# Reading a nanobody interface, one variant at a time

The target is an IrrE N-terminal-like domain-containing protein from Gammaproteobacteria: MIYIEGGTKTQRALSKELYYFCSQELAIKKQIDIDLKIQDIENAQAWTDHEGEGKFYIDIEKDLSSDQFITAFCHEMIHVIQHLRDKPISEKEAYQMESGLSEQFKLLNKN

The starting binder is a nanobody: QVQLQESGGGLVQAGGSLRLSCAASGNIRTYGHRGWYRQAPGKEREFVAAIFTFNITSYADSVKGRFTISRDNAKNTVYLQMNSLKPEDTAVYYCASGFGEYWGQGTQVTVSS

Predicted complex (target, then binder):
């Protein structure tokens, strides 16, 4: 489940679609809960925190273009799957993967 | 029984080429993320290439322009074409599905100078 606080109508709609897309693409089969807060944040465009037992908190910067928002969301979902797979939390891996996810999402939504 | 099986590794001279295959069996779906990773002796496993459902790809900087990932959904198989191989590409190459949900056993690639 994804629970969304803040953001524009467009950002909230994108978040629901991105959550479903990323879950399918990354094979997230576990029941998880994401609390997303779209707000002004300092020194980052987004971040993810794992409380354990499939509970995640994600903050994403409010003042982003739709393309930037999509990319930031995909980046944080890489951190979600890193946690679910017991992988090291790697910013390098997240940056390596985010463009593939975000470009694929944008391709699906233009057709 | 879910399984990923790599093949196509071997010994090759620098500047040469190899093509790796990763066949998926069991209940591994034909869509979603597939990836190649590699691990050299004494090093951490590192990302090499990824392909997503509609063939959008991503590559590590060290292999861009030399390696190409592709998939054949009819065979549930992913390929890694490796060209212009360097001794630094020497590693065990692993395929993965679902961002590490399943891993293959690995195939050795050795590039001699």
């Amino acid at each position: 489940m994804i629970y969304i606080e803040g953001g524009t109508k467009t950002q909230r709609a994108l978040s629901k679609e991105l959550y479903y897309f990323c879950s399918q693409e990354l094979a997230i089969k576990k029941q998880i809960d994401i609390d997303l807060k779209i707000q002004d944040i300092e020194n980052a465009q987004a971040w993810t925190d794992h409380e354990g037992e499939g509970k995640f908190y994600i903050d994403i910067e409010k003042d982003l273009s739709s393309d930037q928002f999509i990319t930031a969301f995909c980046h944080e979902m890489i951190h979600v799957i890193q946690h679910l797979r017991d992988k090291p939390i790697s910013e390098k891996e997240a940056y390596q993967m985010e463009s593939g996810l975000s470009e694929q999402f944008k391709l699906l939504n233009k057709n | 029984q879910v399984q990923l099986q790599e093949s196509g590794g071997g010994l090759v001279q620098a500047g040469g080429s190899l093509r790796l295959s990763c066949a998926a069996s069991g209940n591994i779906r034909t869509y979603g993320h597939r990836g190649w990773y590699r691990q050299a002796p004494g090093k951490e496993r590192e990302f090499v290439a990824a392909i997503f459902t509609f063939n959008i790809t991503s590559y590590a900087d060290s292999v861009k322009g030399r390696f190409t990932i592709s998939r054949d959904n009819a065979k549930n198989t992913v390929y890694l074409q490796m060209n212009s191989l360097k001794p630094e590409d020497t590693a065990v190459y692993y395929c993965a599905s679902g961002f590490g949900e399943y891993w293959g056993q690995g195939t050795q690639v050795t590039v001699s100078s």

The site is mostly helical. On the target it takes in Gln24 to Lys29, a patch with Ile78, Ile81 and Arg85, and a helix face running from Gln96 to Leu108. The nanobody's CDR1 loop meets the first stretch, CDR2 lies along the helix face, and CDR3 reaches toward Arg85.

Every structure and binding change here comes from computer prediction, with nothing measured at the bench. Residues are numbered sequentially along each chain, without an antibody numbering scheme. Substitutions are always in the binder, and each variant is compared with the parent sequence, the best design so far.

## 1. Positions 33 and 99

Is complex formation favoured or disfavoured by His33 to Tyr with Phe99 to Leu? Favoured, the prediction says.

In CDR1, Tyr33 keeps the histidine's backbone hydrogen bonds to target Glu25 and adds contact with target Leu26 and Met97. In CDR3, the smaller Leu99 gives up target Ile81 and Glu93 but stays against Leu26, Ile78 and Met97, and its backbone now hydrogen-bonds to Lys87. Leucine may fit this greasy patch more comfortably, though either substitution could account for the gain. Both enter the parent sequence.

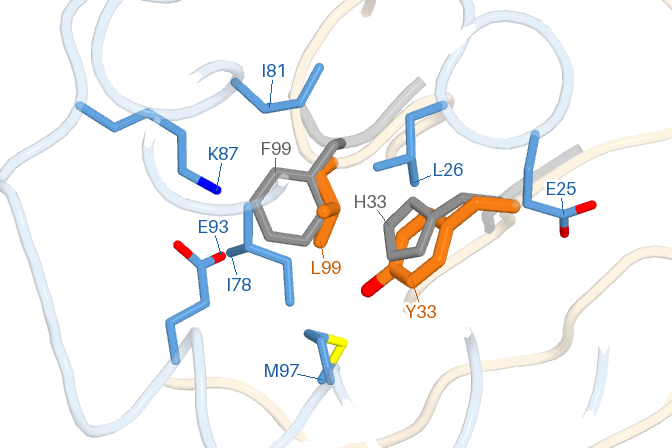
His33 to Tyr and Phe99 to Leu near target Glu25, Leu26, Ile78 and Met97, with old side chains gray, new ones orange and target residues blue. In every panel, a dashed line is a polar contact in that particular model; the text goes by what most predictions agree on, which may be fewer bonds.

## 2. Positions 52 and 53

Does Phe52 to Gly with Thr53 to Ile leave binding increased, decreased or unchanged? Predicted binding is greatly decreased.

In the parent's CDR2, Phe52 rests against target Glu25, Gly100, Leu101 and Gln104, while Thr53 hydrogen-bonds to Glu25. The variant cannot be placed reliably on the target. Removing both the ring and the hydroxyl plausibly costs the loop its grip.

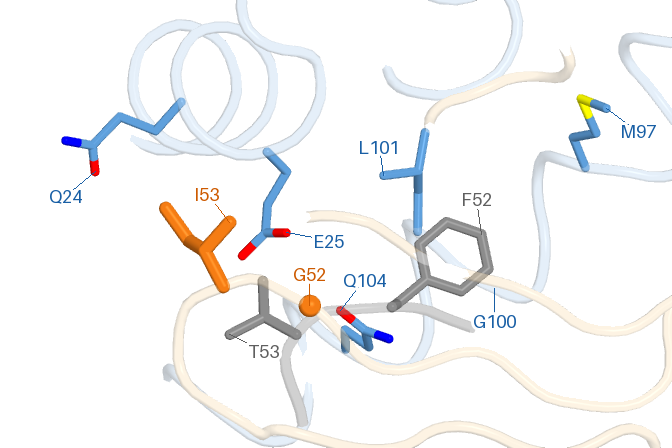
Phe52 to Gly and Thr53 to Ile near target Glu25, Gly100, Leu101 and Gln104.

## 3. Positions 29 and 31

What do Arg29 to Lys and Tyr31 to Lys do to affinity? They are predicted to reduce it.

Both original CDR1 residues hydrogen-bond to target Gln24. Lys29 only grazes it, and Lys31 finds no lasting partner. Lysine keeps arginine's charge but has less reach and fewer hydrogen-bond donors, which may contribute.

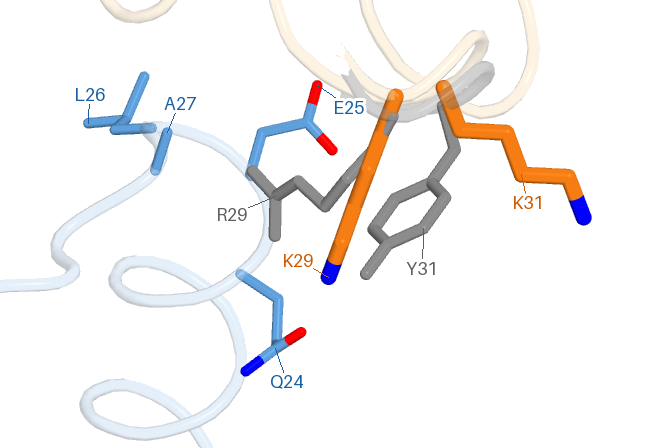
Arg29 to Lys and Tyr31 to Lys near target Gln24 and Ala27.

## 4. Positions 32 and 101

Tighter or looser binding after Gly32 to Pro and Glu101 to Asp? Much looser, as modelled.

Gly32 in CDR1 just brushes target Glu25. Glu101 in CDR3 forms a salt bridge with target Lys29 and leans on Arg85. No dependable binding arrangement emerges for the variant. Proline restricts the backbone where glycine leaves it free, and the shorter aspartate may fall short of its partners.

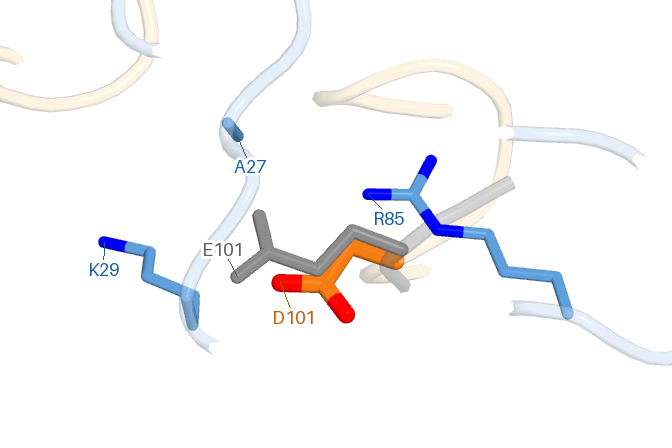
Glu101 to Asp near target Lys29 and Arg85.

## 5. Positions 50 and 52

Does the variant with Ala50 to Tyr and Phe52 to Arg retain less affinity than the parent? Yes, it is predicted to retain far less.

Ala50 in CDR2 has no steady contact in the parent, while Phe52 covers the helix face at target Gly100 and Leu101. The variant's position on the target is uncertain. A charged arginine seems ill suited to that nonpolar surface, and tyrosine may crowd its neighbours.

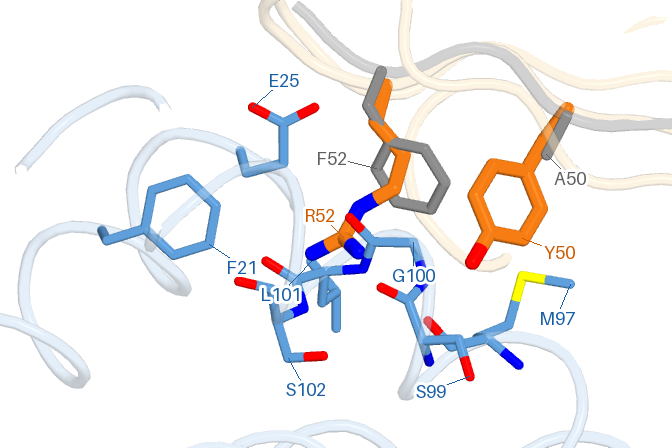
Ala50 to Tyr and Phe52 to Arg, laid onto the parent's pose near target Met97, Gly100 and Leu101.

## 6. Positions 32 and 98

Would you expect Gly32 to Ala and Gly98 to Leu to help the binder engage the target? No, they are predicted to hinder it severely.

In the parent, Gly32 sits beside target Glu25, and the backbone of Gly98 in CDR3 hydrogen-bonds to target Arg85. With both replaced, no trustworthy complex appears. Either spot may lack room for a side chain or need a backbone shape that glycine adopts most easily.

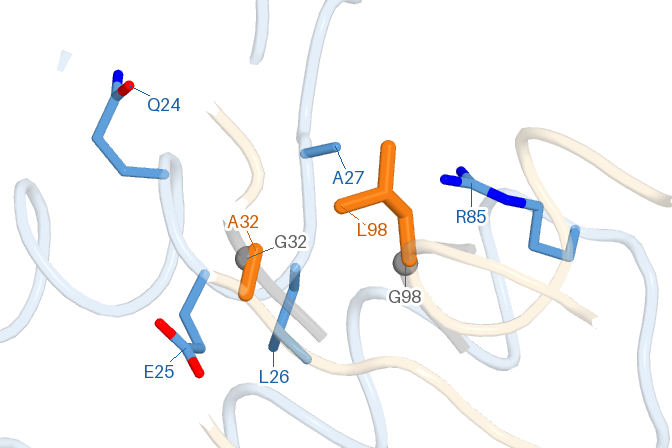
Gly32 to Ala and Gly98 to Leu near target Glu25, Leu26 and Arg85.

## 7. Positions 100 and 101

Do Gly100 to Asp and Glu101 to Arg favour or disfavour the complex? They strongly disfavour it in the prediction.

The binder's Gly100, in CDR3, lightly touches target Arg85, and Glu101 pairs with target Lys29. The variant settles into no clear binding mode. Arginine at 101 would face positive charges, a likely source of repulsion, and aspartate at 100 may also disturb the loop.

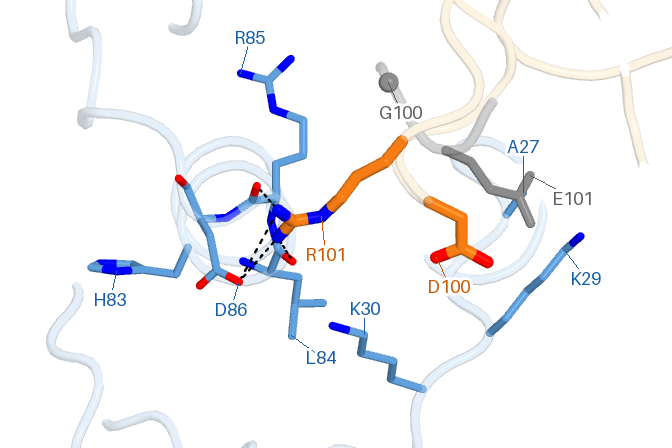
Binder Gly100 to Asp and Glu101 to Arg near target Lys29, Arg85 and Asp86.

## 8. Positions 98 and 101

How would you classify binding after Gly98 to Phe and Glu101 to Asp: increased, decreased or unchanged? Sharply decreased, by computation.

Both positions meet target Arg85 in the parent, and Glu101 also reaches Lys29. The variant yields no credible placement. A bulky ring could push CDR3 away, or the shorter acid could weaken the salt bridge, and this pairing cannot tell them apart.

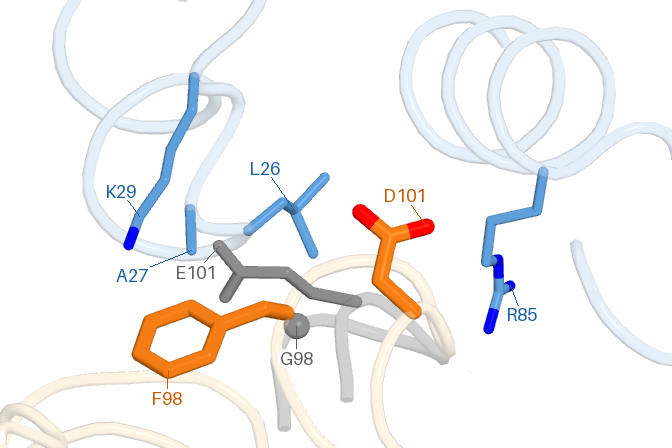
Gly98 to Phe and Glu101 to Asp near target Leu26, Lys29 and Arg85.

## 9. Positions 32 and 102

A basic question: what happens to affinity with Gly32 to Asn and Tyr102 to Glu? Predicted affinity falls a long way.

Gly32 only skims target Glu25, and Tyr102 in CDR3 has no consistent contact in this parent, yet the variant's docking is unreliable. The contacts do not explain so large a loss. An effect on loop shape is one possibility.

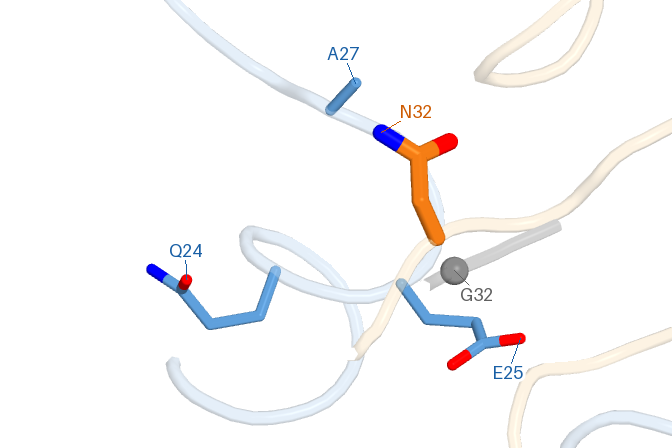
Gly32 to Asn near target Gln24, Glu25 and Ala27.

## 10. Positions 31 and 33

Is binding tighter or looser with Tyr31 to Leu and Tyr33 to Ala? Tighter, according to the prediction.

Leu31 trades the tyrosine's hydrogen bond to target Gln24 for a faint touch on Ala27. Ala33 loses contact with target Leu26 and Met97 but keeps the backbone bonds to Glu25. Elsewhere, binder Asn55 gains a backbone bond to target Gln104, and Leu99 shifts its backbone bond from target Lys87 to Arg85 while leaving Ile78.

Shedding the rings may let the loops settle differently, and Tyr33's extra packing appears dispensable. This variant becomes the parent sequence.

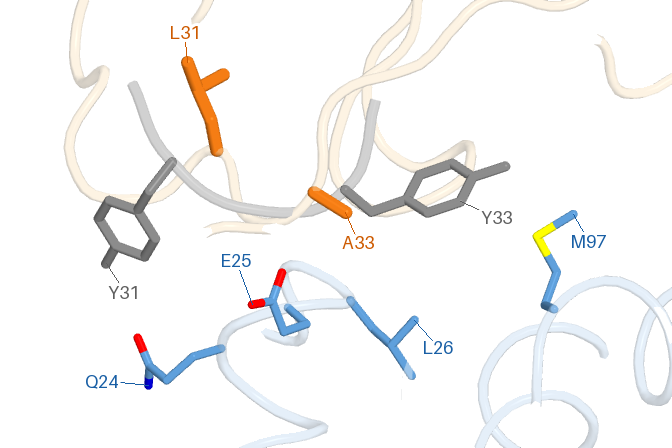
Tyr31 to Leu and Tyr33 to Ala near target Gln24, Glu25, Leu26 and Met97.

## 11. Positions 54 and 56

Is less affinity retained after Phe54 to Asn and Ile56 to Val? Yes, predicted affinity is lower.

In CDR2, Asn54 still lies against target Gln104 and Leu108 but loses the backbone bond to Gln104. Val56 loses its own bond to Gln104 and no longer reaches target Leu107. Binder Asn55 lets go of Gln104 too. A polar amide is probably a poorer partner for Leu108 than a ring.

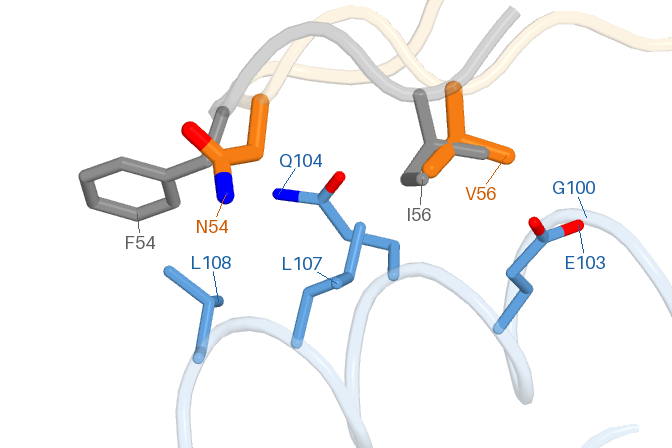
Phe54 to Asn and Ile56 to Val near target Gln104, Leu107 and Leu108.

## 12. Positions 53 and 98

Should Thr53 to Asp and Gly98 to Asp help engagement? No, they are expected to hinder it badly.

The parent's Thr53 hydrogen-bonds to target Glu25 through both backbone and side chain, and Gly98 bonds to target Arg85. The variant has no well-defined place on the target. Asp53 replaces a hydroxyl donor with a charge likely to repel Glu25, and any attraction between Asp98 and Arg85 fails to rescue the pair.

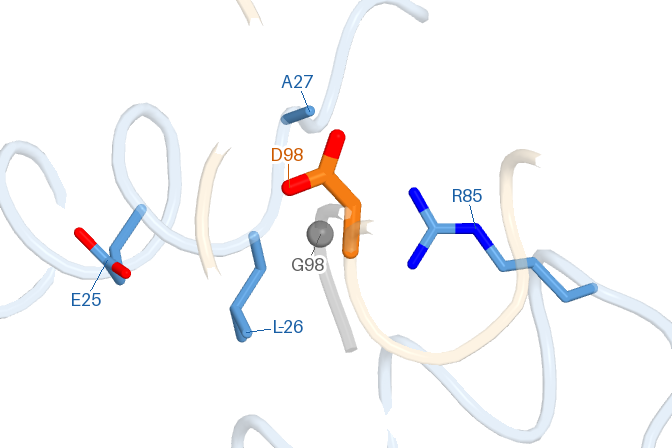
Gly98 to Asp near target Leu26, Ala27 and Arg85.

## 13. Positions 52 and 56

Is the complex favoured or disfavoured by Phe52 to Tyr with Ile56 to Gly? Disfavoured, as computed.

Tyr52 keeps target Glu25, Leu101 and Gln104 but loses Gly100. Ile56 spans target Gly100, Glu103, Gln104 and Leu107, whereas Gly56 scarcely meets Gln104. Backbone bonds to Gln104 from binder positions 54 to 56 vanish, although Thr57 gains one. Thinner coverage of the helix is the likely cost.

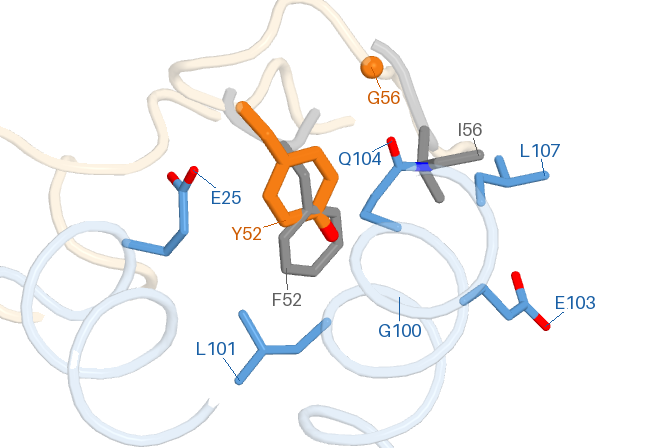
Phe52 to Tyr and Ile56 to Gly near target Gly100, Leu101, Gln104 and Leu107.

## 14. Positions 58 and 98

Increased, decreased or unchanged binding with Ser58 to Glu and Gly98 to His? Heavily decreased, the prediction says.

Ser58 in CDR2 makes only glancing contact with target Gly100, while Gly98 holds target Arg85 through its backbone. The modelled complex becomes too uncertain to read. Every replacement of Gly98 so far fares this way, suggesting little tolerance for a side chain, though each comes with another substitution.

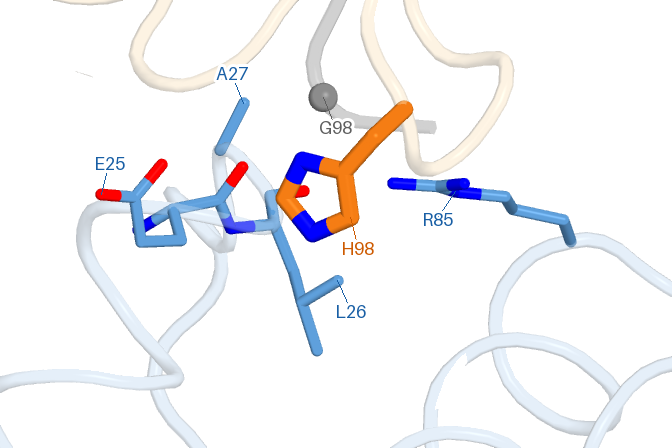
Gly98 to His, laid onto the parent's pose near target Leu26, Ala27 and Arg85.

## 15. Positions 54 and 56

What does Phe54 to Leu with Ile56 to Val do to affinity? It leaves predicted affinity about where it is.

Leu54 preserves the phenylalanine's contacts with target Gln104 and Leu108, including the backbone bond. Val56 again loses target Leu107 and its bond to Gln104. This variant differs from variant 11 only at position 54, so leucine does better than asparagine there, probably because it is hydrophobic. With no clear gain, the parent sequence stays.

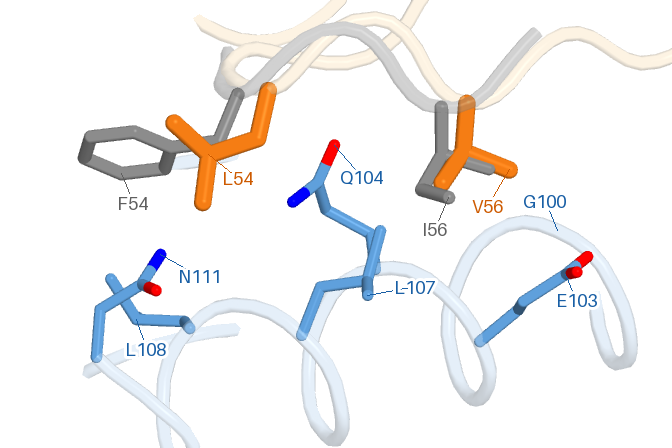
Phe54 to Leu and Ile56 to Val near target Gln104, Leu107 and Leu108.

## 16. Positions 32 and 99

Do Gly32 to Tyr and Leu99 to Val make binding tighter or looser? Far looser, in the prediction.

Tyr32 rests on target Ala27, where glycine only brushes Gln24 and Glu25. Val99 keeps target Leu26, Met97 and the bond to Arg85, and adds Ile81. Despite the added contacts, binder Ala33 loses one of its backbone bonds to Glu25. A side chain at 32 may distort CDR1, which would fit the other replacements there, though valine's share is unknown.

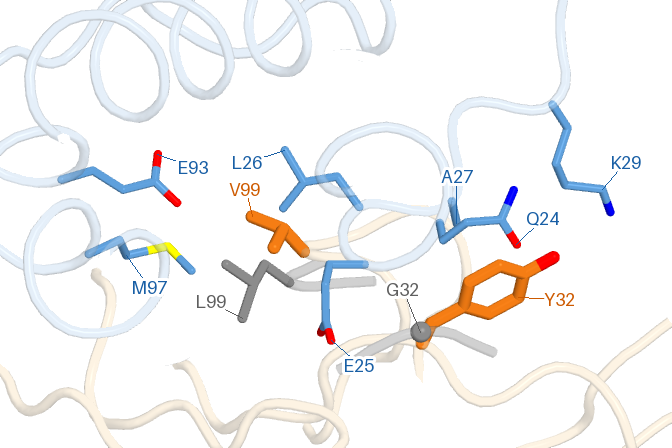
Gly32 to Tyr and Leu99 to Val near target Glu25, Leu26, Ala27 and Met97.

## The resulting design

Variant 10 is the best overall, carrying Tyr31 to Leu, His33 to Ala and Phe99 to Leu relative to the start. Its predicted binding is far better than the starting nanobody's, and its interface is modelled with confidence.

The final sequence: QVQLQESGGGLVQAGGSLRLSCAASGNIRTLGARGWYRQAPGKEREFVAAIFTFNITSYADSVKGRFTISRDNAKNTVYLQMNSLKPEDTAVYYCASGLGEYWGQGTQVTVSS

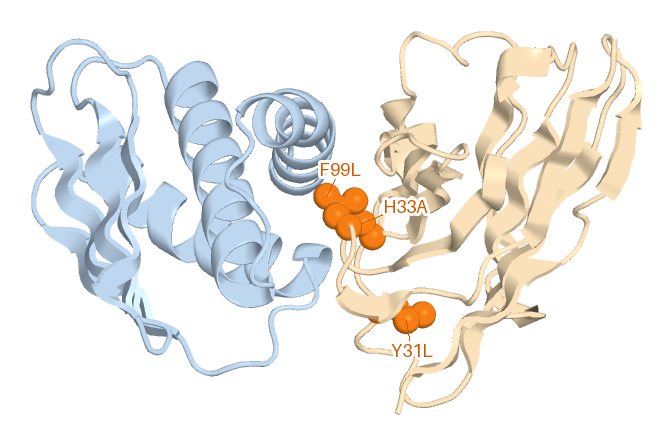
The whole final complex, with the target pale blue, the binder pale orange and side chains that differ from the start as orange spheres.

## What this target wants from a binder

The predictions favour backbone hydrogen bonds to target Glu25, Arg85 and Gln104, with hydrophobic packing between them. Since substitutions come in pairs, most single-position preferences are inferences.

Along the target's helix face, the favoured binder has phenylalanine at 52, phenylalanine or leucine at 54, and isoleucine or valine at 56, with framework Phe47 against target Gln96 and Met97. Binder Thr53 offers a hydroxyl to target Glu25, which position 33 holds through its backbone, so alanine suffices there. Leucine at 99 suits target Leu26 and Met97.

Glutamate at 101 complements the target's basic patch, forming a salt bridge with Arg85 in the final model, while binder Thr30 and Tyr102 hydrogen-bond to target Lys29.

The predictions argue against replacing binder Gly32 or Gly98, losing the ring at 52 or the hydroxyl at 53, putting asparagine at 54, stripping the side chain from 56, and shortening or reversing the charge of Glu101.